Side-chain swaps in a minibinder against a Dyella type 1 fimbrial protein

The site on this type 1 fimbrial protein from Dyella poses two chemical problems at once. Its strands offer backbone amides and carbonyls that need hydrogen-bond partners in register, while the side chains along them mix aromatic and aliphatic surface with hydroxyls and acids. A binder has to pair with the backbone and suit that varied surface too.

The target sequence is: MGTHMNSEMTGPDTFTSATGFSISLNDCPAGMDSIQYQIDPVTSVVNSANSVVALDGSSTATGVGIQLLDNKGTAALPLSTPITFHGYNQNVGGNYSIPLKARYYQTGDRVGAGKANTSVTFTMAYD

The starting binder, 74 residues long, is: MLSVEEVEEIFEEYGEDAVEVIEERLSEEDKEAFREESVVARSDDGRILYYGPLSYSEKKGRRIFRYFLRFVLN

This is the structural model for those sequences.
Amino acid sequence: MGTHMNSEMTGPDTFTSATGFSISLNDCPAGMDSIQYQIDPVTSVVNSANSVVALDGSSTATGVGIQLLDNKGTAALPLSTPITFHGYNQNVGGNYSIPLKARYYQTGDRVGAGKANTSVTFTMAYD
Amino acid sequence: MLSVEEVEEIFEEYGEDAVEVIEERLSEEDKEAFREESVVARSDDGRILYYGPLSYSEKKGRRIFRYFLRFVLN
Repeated sequence: MGTHMNSEMTGPDTFTSATGFSISLNDCPAGMDSIQYQIDPVTSVVNSANSVVALDGSSTATGVGIQLLDNKGTAALPLSTPITFHGYNQNVGGNYSIPLKARYYQTGDRVGAGKANTSVTFTMAYD
Repeated sequence: MLSVEEVEEIFEEYGEDAVEVIEERLSEEDKEAFREESVVARSDDGRILYYGPLSYSEKKGRRIFRYFLRFVLN
């Protein structure tokens, strides 16, 4: 990470470039009808239409939240609802990865720099 | 089963050791359910999301696992 960044957040409802992350699912059994997952924020939802959640109490940044996105970074990841994992091959099971993205999302009139952390619960269900 | 608040306190107190502490504090029922289940979260830029098992339940043949994930994004 360089320190040469220009500000990507230029007003409310603007955002940074998205960072990819993945959740690895190991040793999934064969023969299940589906794998579903659900992400629930621990903090408040600041912008439900865009899946923006508040930073946690250890954070010092202001005027920003964290937006959760699908793997392409183009659609808000639905929160608090089951999502079918489409990569599951029920004939063989095995190891899988759920690729997702996250970014800072400007929620206030100004961004105050600082530590920006949040927490969620991740629920996985085998059917 | 651990509450979200308890897990959060453990992460604040123990940092990188928190997952081990959480695993020690799980009920015996939860420990058995999580014995071979593994969920790991990683970011593409090399930062690691902290995680820890939270609870297990089973209803009508559905096995449901919950994990606490913490995003440490700069």

Every structure here is predicted, and every change in binding is a model's assessment of those structures rather than a measurement.

At the start, the binder's third strand pairs with the target from T118 to Y126, and its first strand and adjoining loops pair with the target from G20 to N26. Its first helix lies near target V42 and D56. Each design is made from the best one so far, called the parent, and is compared with it.

1. F68T, in the binder's third strand, is predicted to diminish binding. The parent's phenylalanine rests against target V42 and S119, and with threonine the model cannot place the binder reliably. A short, branched side chain probably fails to cover the surface that the ring reaches. The swap is dropped.

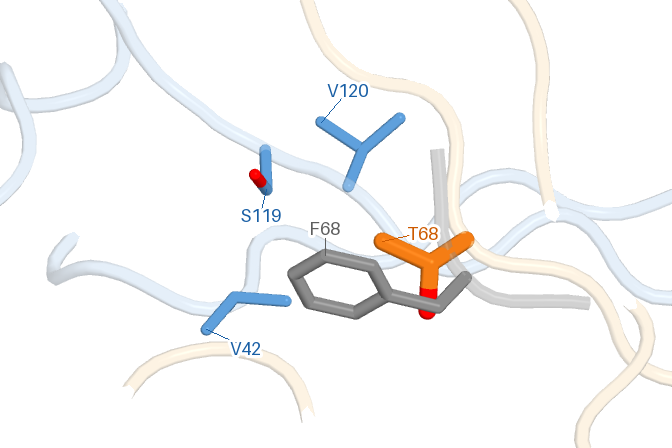
The F68T swap, with the old side chain in gray, the new one in orange and target V42, S119 and V120 in blue. The close-ups each come from a single predicted structure, whose polar contacts are dashed; some don't hold up in repeat predictions, and the text doesn't count them.

2. R47Y, in a binder loop, leaves predicted binding about the same. The arginine only grazes target M1 and T19, and the tyrosine finds no lasting partner. The position seems too peripheral for either a charge or a ring to count, and the parent stays.

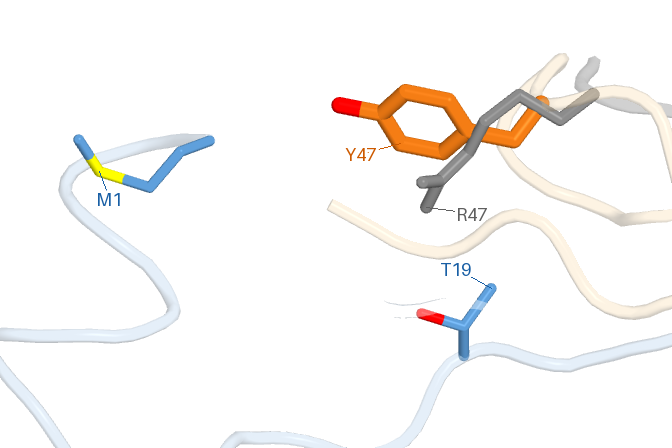
Binder swap R47Y beside target M1 and T19.

3. With F71S, in the third strand, the modelled interaction gets weaker. Binder F71 sits among target F21, L68, T118 and V120 while its backbone pairs with T118. The serine design has no dependable predicted arrangement. Serine could offer the same backbone bond, so the likely cost is a largely hydrophobic pocket left empty. Phenylalanine is retained.

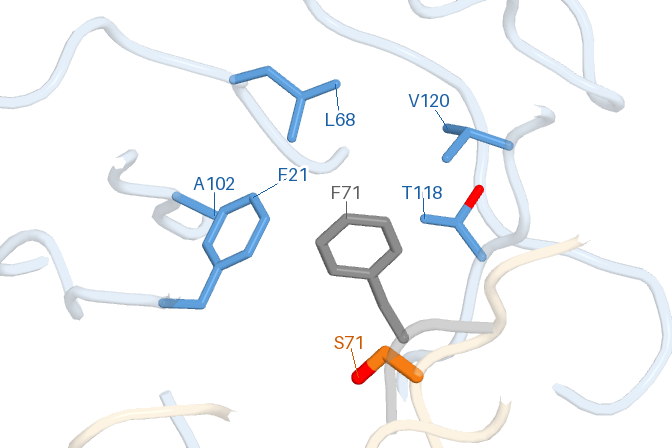
F71S among target F21, L68, A102, T118 and V120.

4. L49E, in the second strand, is predicted to bind about as well as the parent. The leucine touches target F21, whereas the glutamate holds no steady contact; elsewhere, binder E8 comes to rest on target V42. The leucine's contact appears dispensable, but the swap offers no advantage and is not kept.

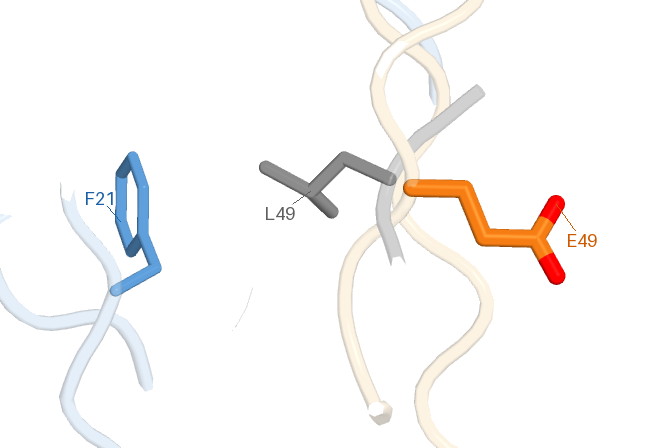
Binder swap L49E and target F21.

5. R70Y and F71Y together are expected to make a weaker binder. In the parent, binder R70 forms a salt bridge with target D56 and a hydrogen bond with S58, while its neighbour fills the pocket by target F21. The new complex is too uncertain to read contacts from. Losing the charge pair could hurt, as could putting a hydroxyl in a nonpolar pocket, and this design cannot separate the two. Neither swap is kept.

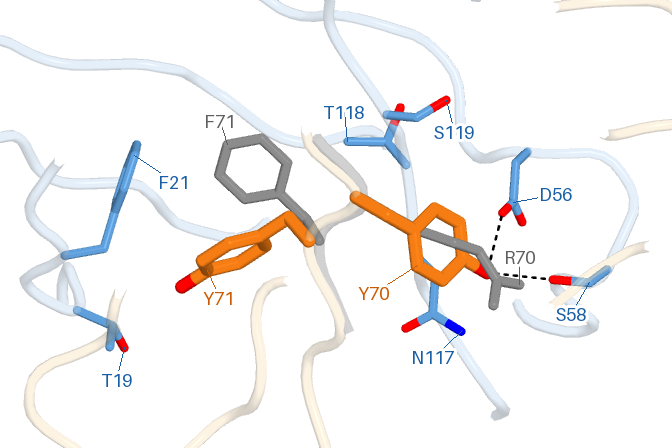
R70Y and F71Y with nearby target residues, including F21, D56, S58 and T118.

6. F65R, in the third strand, makes no appreciable difference to predicted binding. Arginine keeps the backbone bond to target M124 but gives up the ring's contact with target Y126. Hydrogen bonds from binder E37 to target Y126 and from binder R62 to target Q36 also disappear. Backbone pairing may be this position's main job. The parent is unchanged.

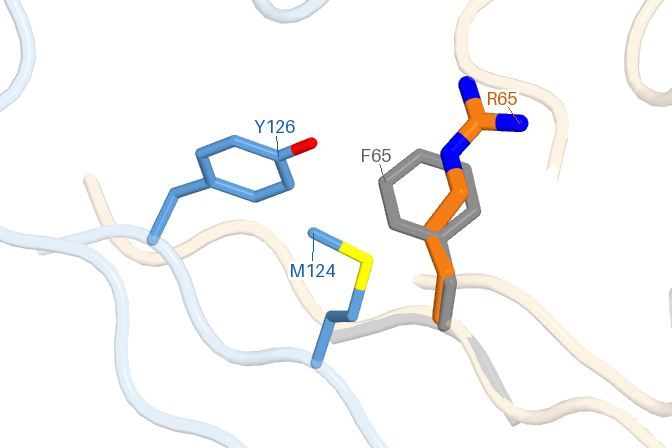
F65R next to target M124 and Y126.

7. The design carrying R63W and R70S is predicted to bind worse. The parent's R63 pairs through its backbone with target Y126, and its R70 engages target D56 and S58. With both replaced, the model finds no convincing way to seat the binder. Two positive charges leave the third strand at once, so neither swap can take the blame alone, and both are discarded.

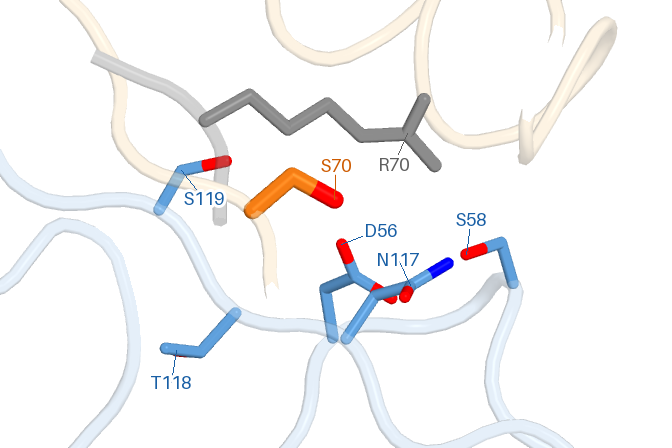
The R70S swap near target D56, S58, N117, T118 and S119.

8. V4E, in the first helix, weakens the modelled interaction. Binder V4 makes a nonpolar contact with target V42, and the glutamate version cannot be positioned with confidence. A carboxylate would plausibly have to shed water there without gaining a polar partner. Valine stays.

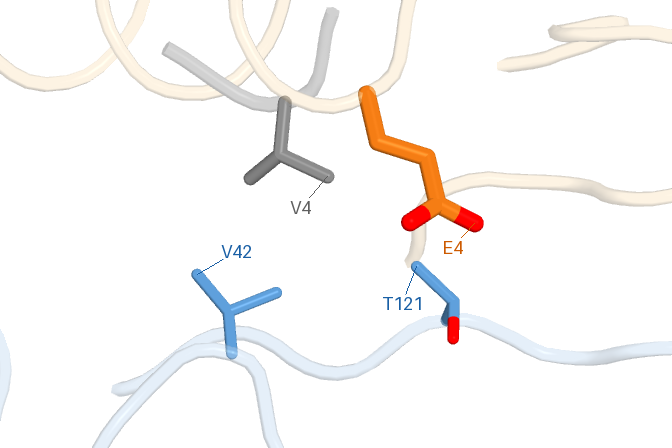
Binder swap V4E with target V42 and T121.

9. Predicted binding holds level with R42I, in the first strand. Arginine and isoleucine make the same backbone hydrogen bond with target S22, a bond that does not call for a particular side chain. The swap is not carried forward.

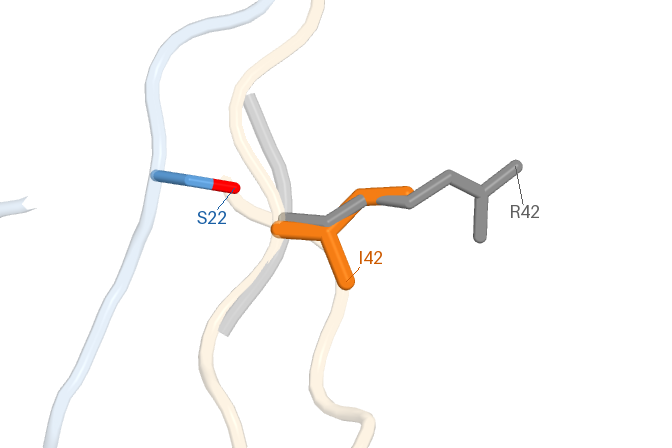
Binder swap R42I alongside target S22.

10. L73E, at the end of the third strand, leaves the modelled interaction essentially unchanged. Leucine lies against target I66 and Y104. Glutamate instead hydrogen-bonds to target Y104 and the backbone of G2, and its own backbone bonds to target N117. Binder D45 gains contact with target T19, while binder F71 loses target L68 and V120. Polar gains may offset the lost packing, and the parent remains.

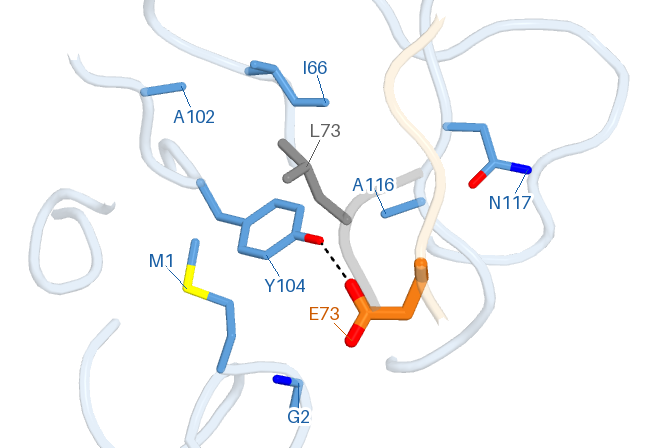
L73E with surrounding target residues, including G2, I66, Y104 and N117.

11. R42E with F68Y is predicted to boost binding. Binder position 42 keeps its backbone bond to target S22. At binder position 68, the ring no longer leans on target V42, but stays against S119 and now hydrogen-bonds to it. Binder S38 loses a hydrogen bond to target N26. A tyrosine suits a serine neighbour, which could explain the gain, but the charge reversal may also contribute. Both swaps enter the new parent.

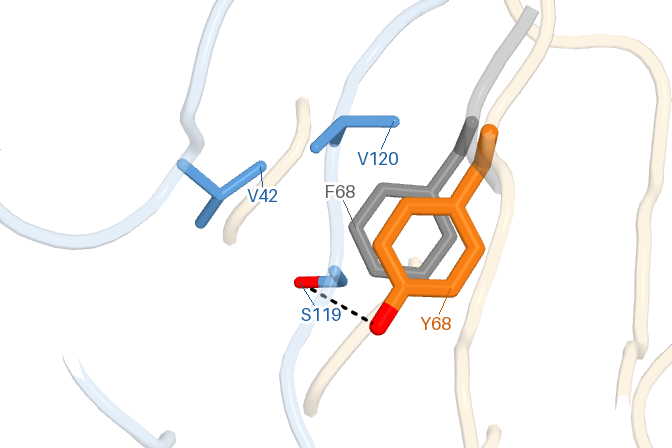
The F68Y swap beside target V42, S119 and V120.

12. R63W on its own is predicted to bind far worse. In this parent, the arginine both pairs with the backbone of target Y126 and lies against that residue. The tryptophan design yields no trustworthy placement. A bulky, rigid indole may not fit where a flexible, charged chain does, and the swap is rejected.

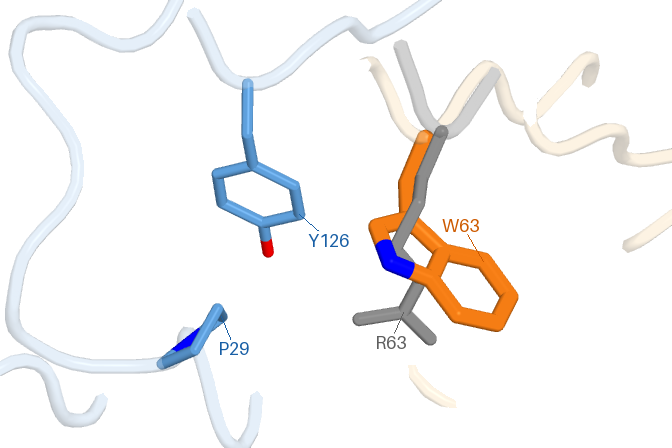
R63W near target P29 and Y126.

13. With E37Y, in the loop before the first strand, the modelled interaction gets stronger. Glutamate touches target Y126 and hydrogen-bonds to it; tyrosine gives up that bond and rests on both P29 and Y126. Proline and tyrosine rings are good partners for an aromatic side chain, which probably explains the gain. Elsewhere, binder S38 regains its bond to target N26 and binder L73 reaches target A102 and R103, while binder V39 and R63 lose packing against target F122 and Y126, respectively. This design becomes the parent.

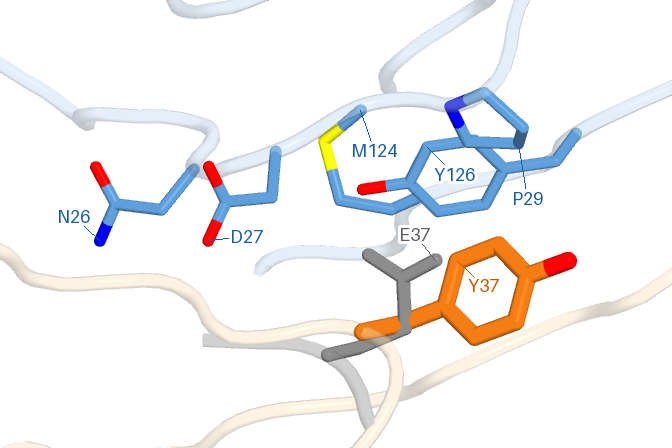
E37Y with target N26, D27, P29, M124 and Y126.

14. I22M, in the second helix, is expected to give a stronger binder. Neither residue makes a steady contact with the target, although binder L54 newly meets target T121. A shift in the binder's own packing is possible, but the contacts give no direct explanation. The swap is carried forward.

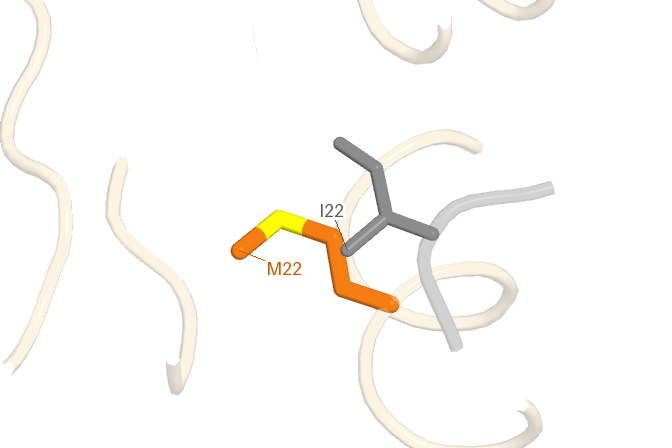
Binder swap I22M, with no target residue close enough to draw.

15. L73F has little effect on predicted binding. Phenylalanine keeps the leucine's contacts with target I66 and Y104, adds one with A116, and makes its backbone bond to A116 instead of Y104. Meanwhile, binder Y68 loses its hydrogen bond to target S119, and binder F71 loses touch with target V120. These changes seem to cancel, so leucine stays.

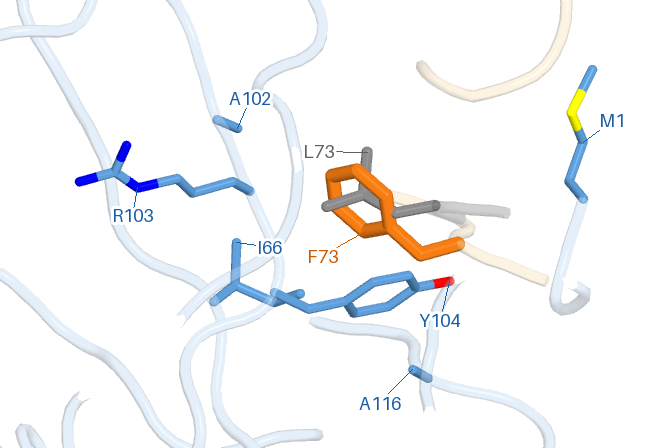
L73F among target residues including I66, Y104 and A116.

16. V7A, in the first helix, is predicted to bind better. Neither valine nor alanine engages the target consistently, and the only contact changes are losses: binder L54 from target T121, and binder F71 from target V120. These do not account for the result. Alanine's greater liking for helices is one untested possibility. The swap joins the parent.

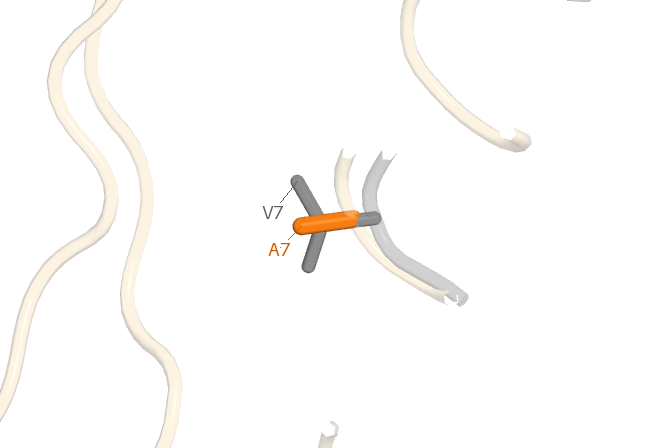
Binder swap V7A, with no target residue near enough to be shown.

17. R63H is predicted to diminish binding. Histidine preserves the backbone bond to target Y126 and adds packing against it, and binder F71 regains target V120, so the contacts do not explain the loss. Taken with the tryptophan result, it suggests that arginine's charge or flexibility matters here. The parent keeps arginine.

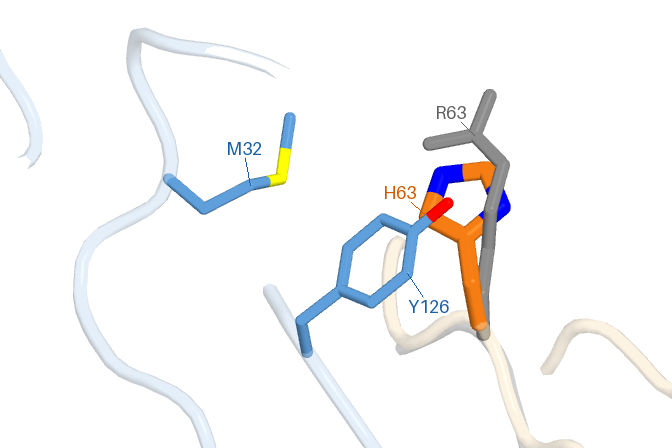
R63H beside target M32 and Y126.

18. With Y67F, in the middle of the third strand, the modelled interaction gets much weaker. Both rings lie on target F122, and both residues pair with its backbone. Only the hydroxyl is removed, and the contacts do not reveal why it matters; it might support the binder's own structure. Tyrosine is retained.

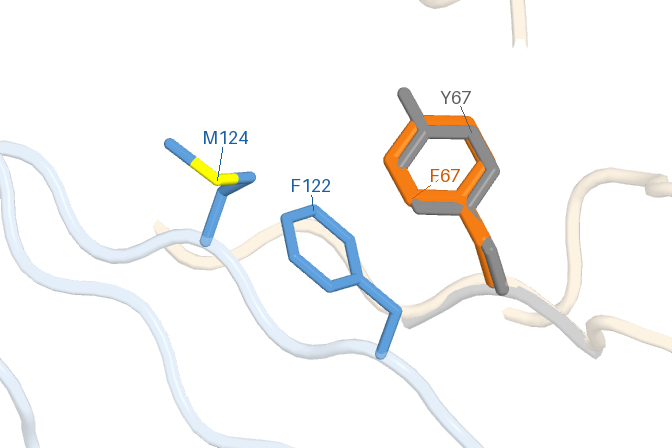
Y67F next to target F122 and M124.

19. Combining L49R and F71M is expected to produce a far weaker binder. Arginine loses the leucine's contact with target F21, while methionine keeps the phenylalanine's contacts with target F21, L68 and T118 and its backbone bond. Binder I48 moves from target T19 to F21, and binder V39 regains target F122. Methionine may fill the pocket less well than a ring, or arginine may be unwelcome where glutamate is tolerated. Neither swap is tested alone, and both are dropped.

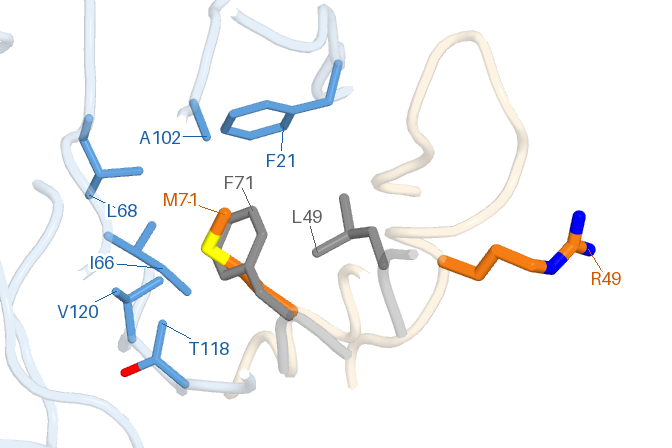
L49R and F71M with target residues including F21, L68, T118 and V120.

The best design overall is design 16, which carries V7A, I22M, E37Y, R42E and F68Y and is predicted to bind far better than the start, with a confidently modelled interface.

Its sequence is: MLSVEEAEEIFEEYGEDAVEVMEERLSEEDKEAFREYSVVAESDDGRILYYGPLSYSEKKGRRIFRYYLRFVLN

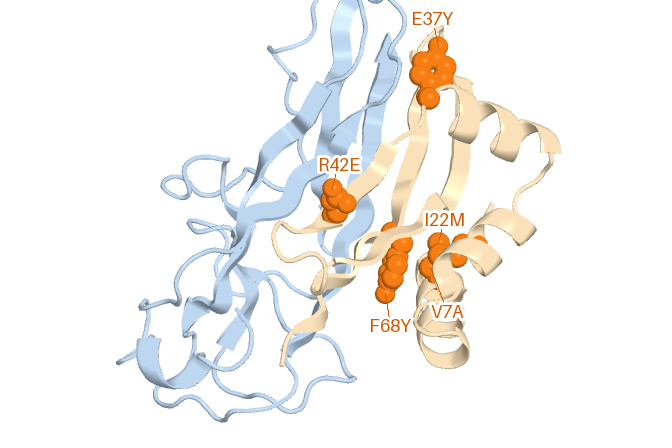
The whole final complex, with the target in pale blue, the binder in pale orange and the side chains that differ from the start as orange spheres.

For this target, the predictions favor a binder that pairs its backbone along both target G20 to N26 and target A116 to Y126, with the third strand supplying most of the sensitive side chains. On that strand they favor phenylalanine at 71 for the pocket by target F21 and L68, tyrosine with its hydroxyl at 67 over target F122, and arginine at 63. Binder position 68 appears to need a ring against target S119, with tyrosine favored in combination with glutamate at binder position 42. Arginine at 70, facing target D56, is worth keeping, though it is replaced only in double swaps.

Beyond that strand, the predictions favor binder Y37 against target P29 and Y126, and nonpolar binder V4 against target V42. They also favor A7 and M22 in the binder's helices, for reasons the interface does not show. Binder positions 42, 47, 49, 65 and 73 accept the single swaps tried without clear gain or loss. The changes to avoid, by these predictions, are small polar residues at binder positions 68 and 71, an acid at 4, tryptophan or histidine at 63, phenylalanine at 67, and the pairing of L49R with F71M.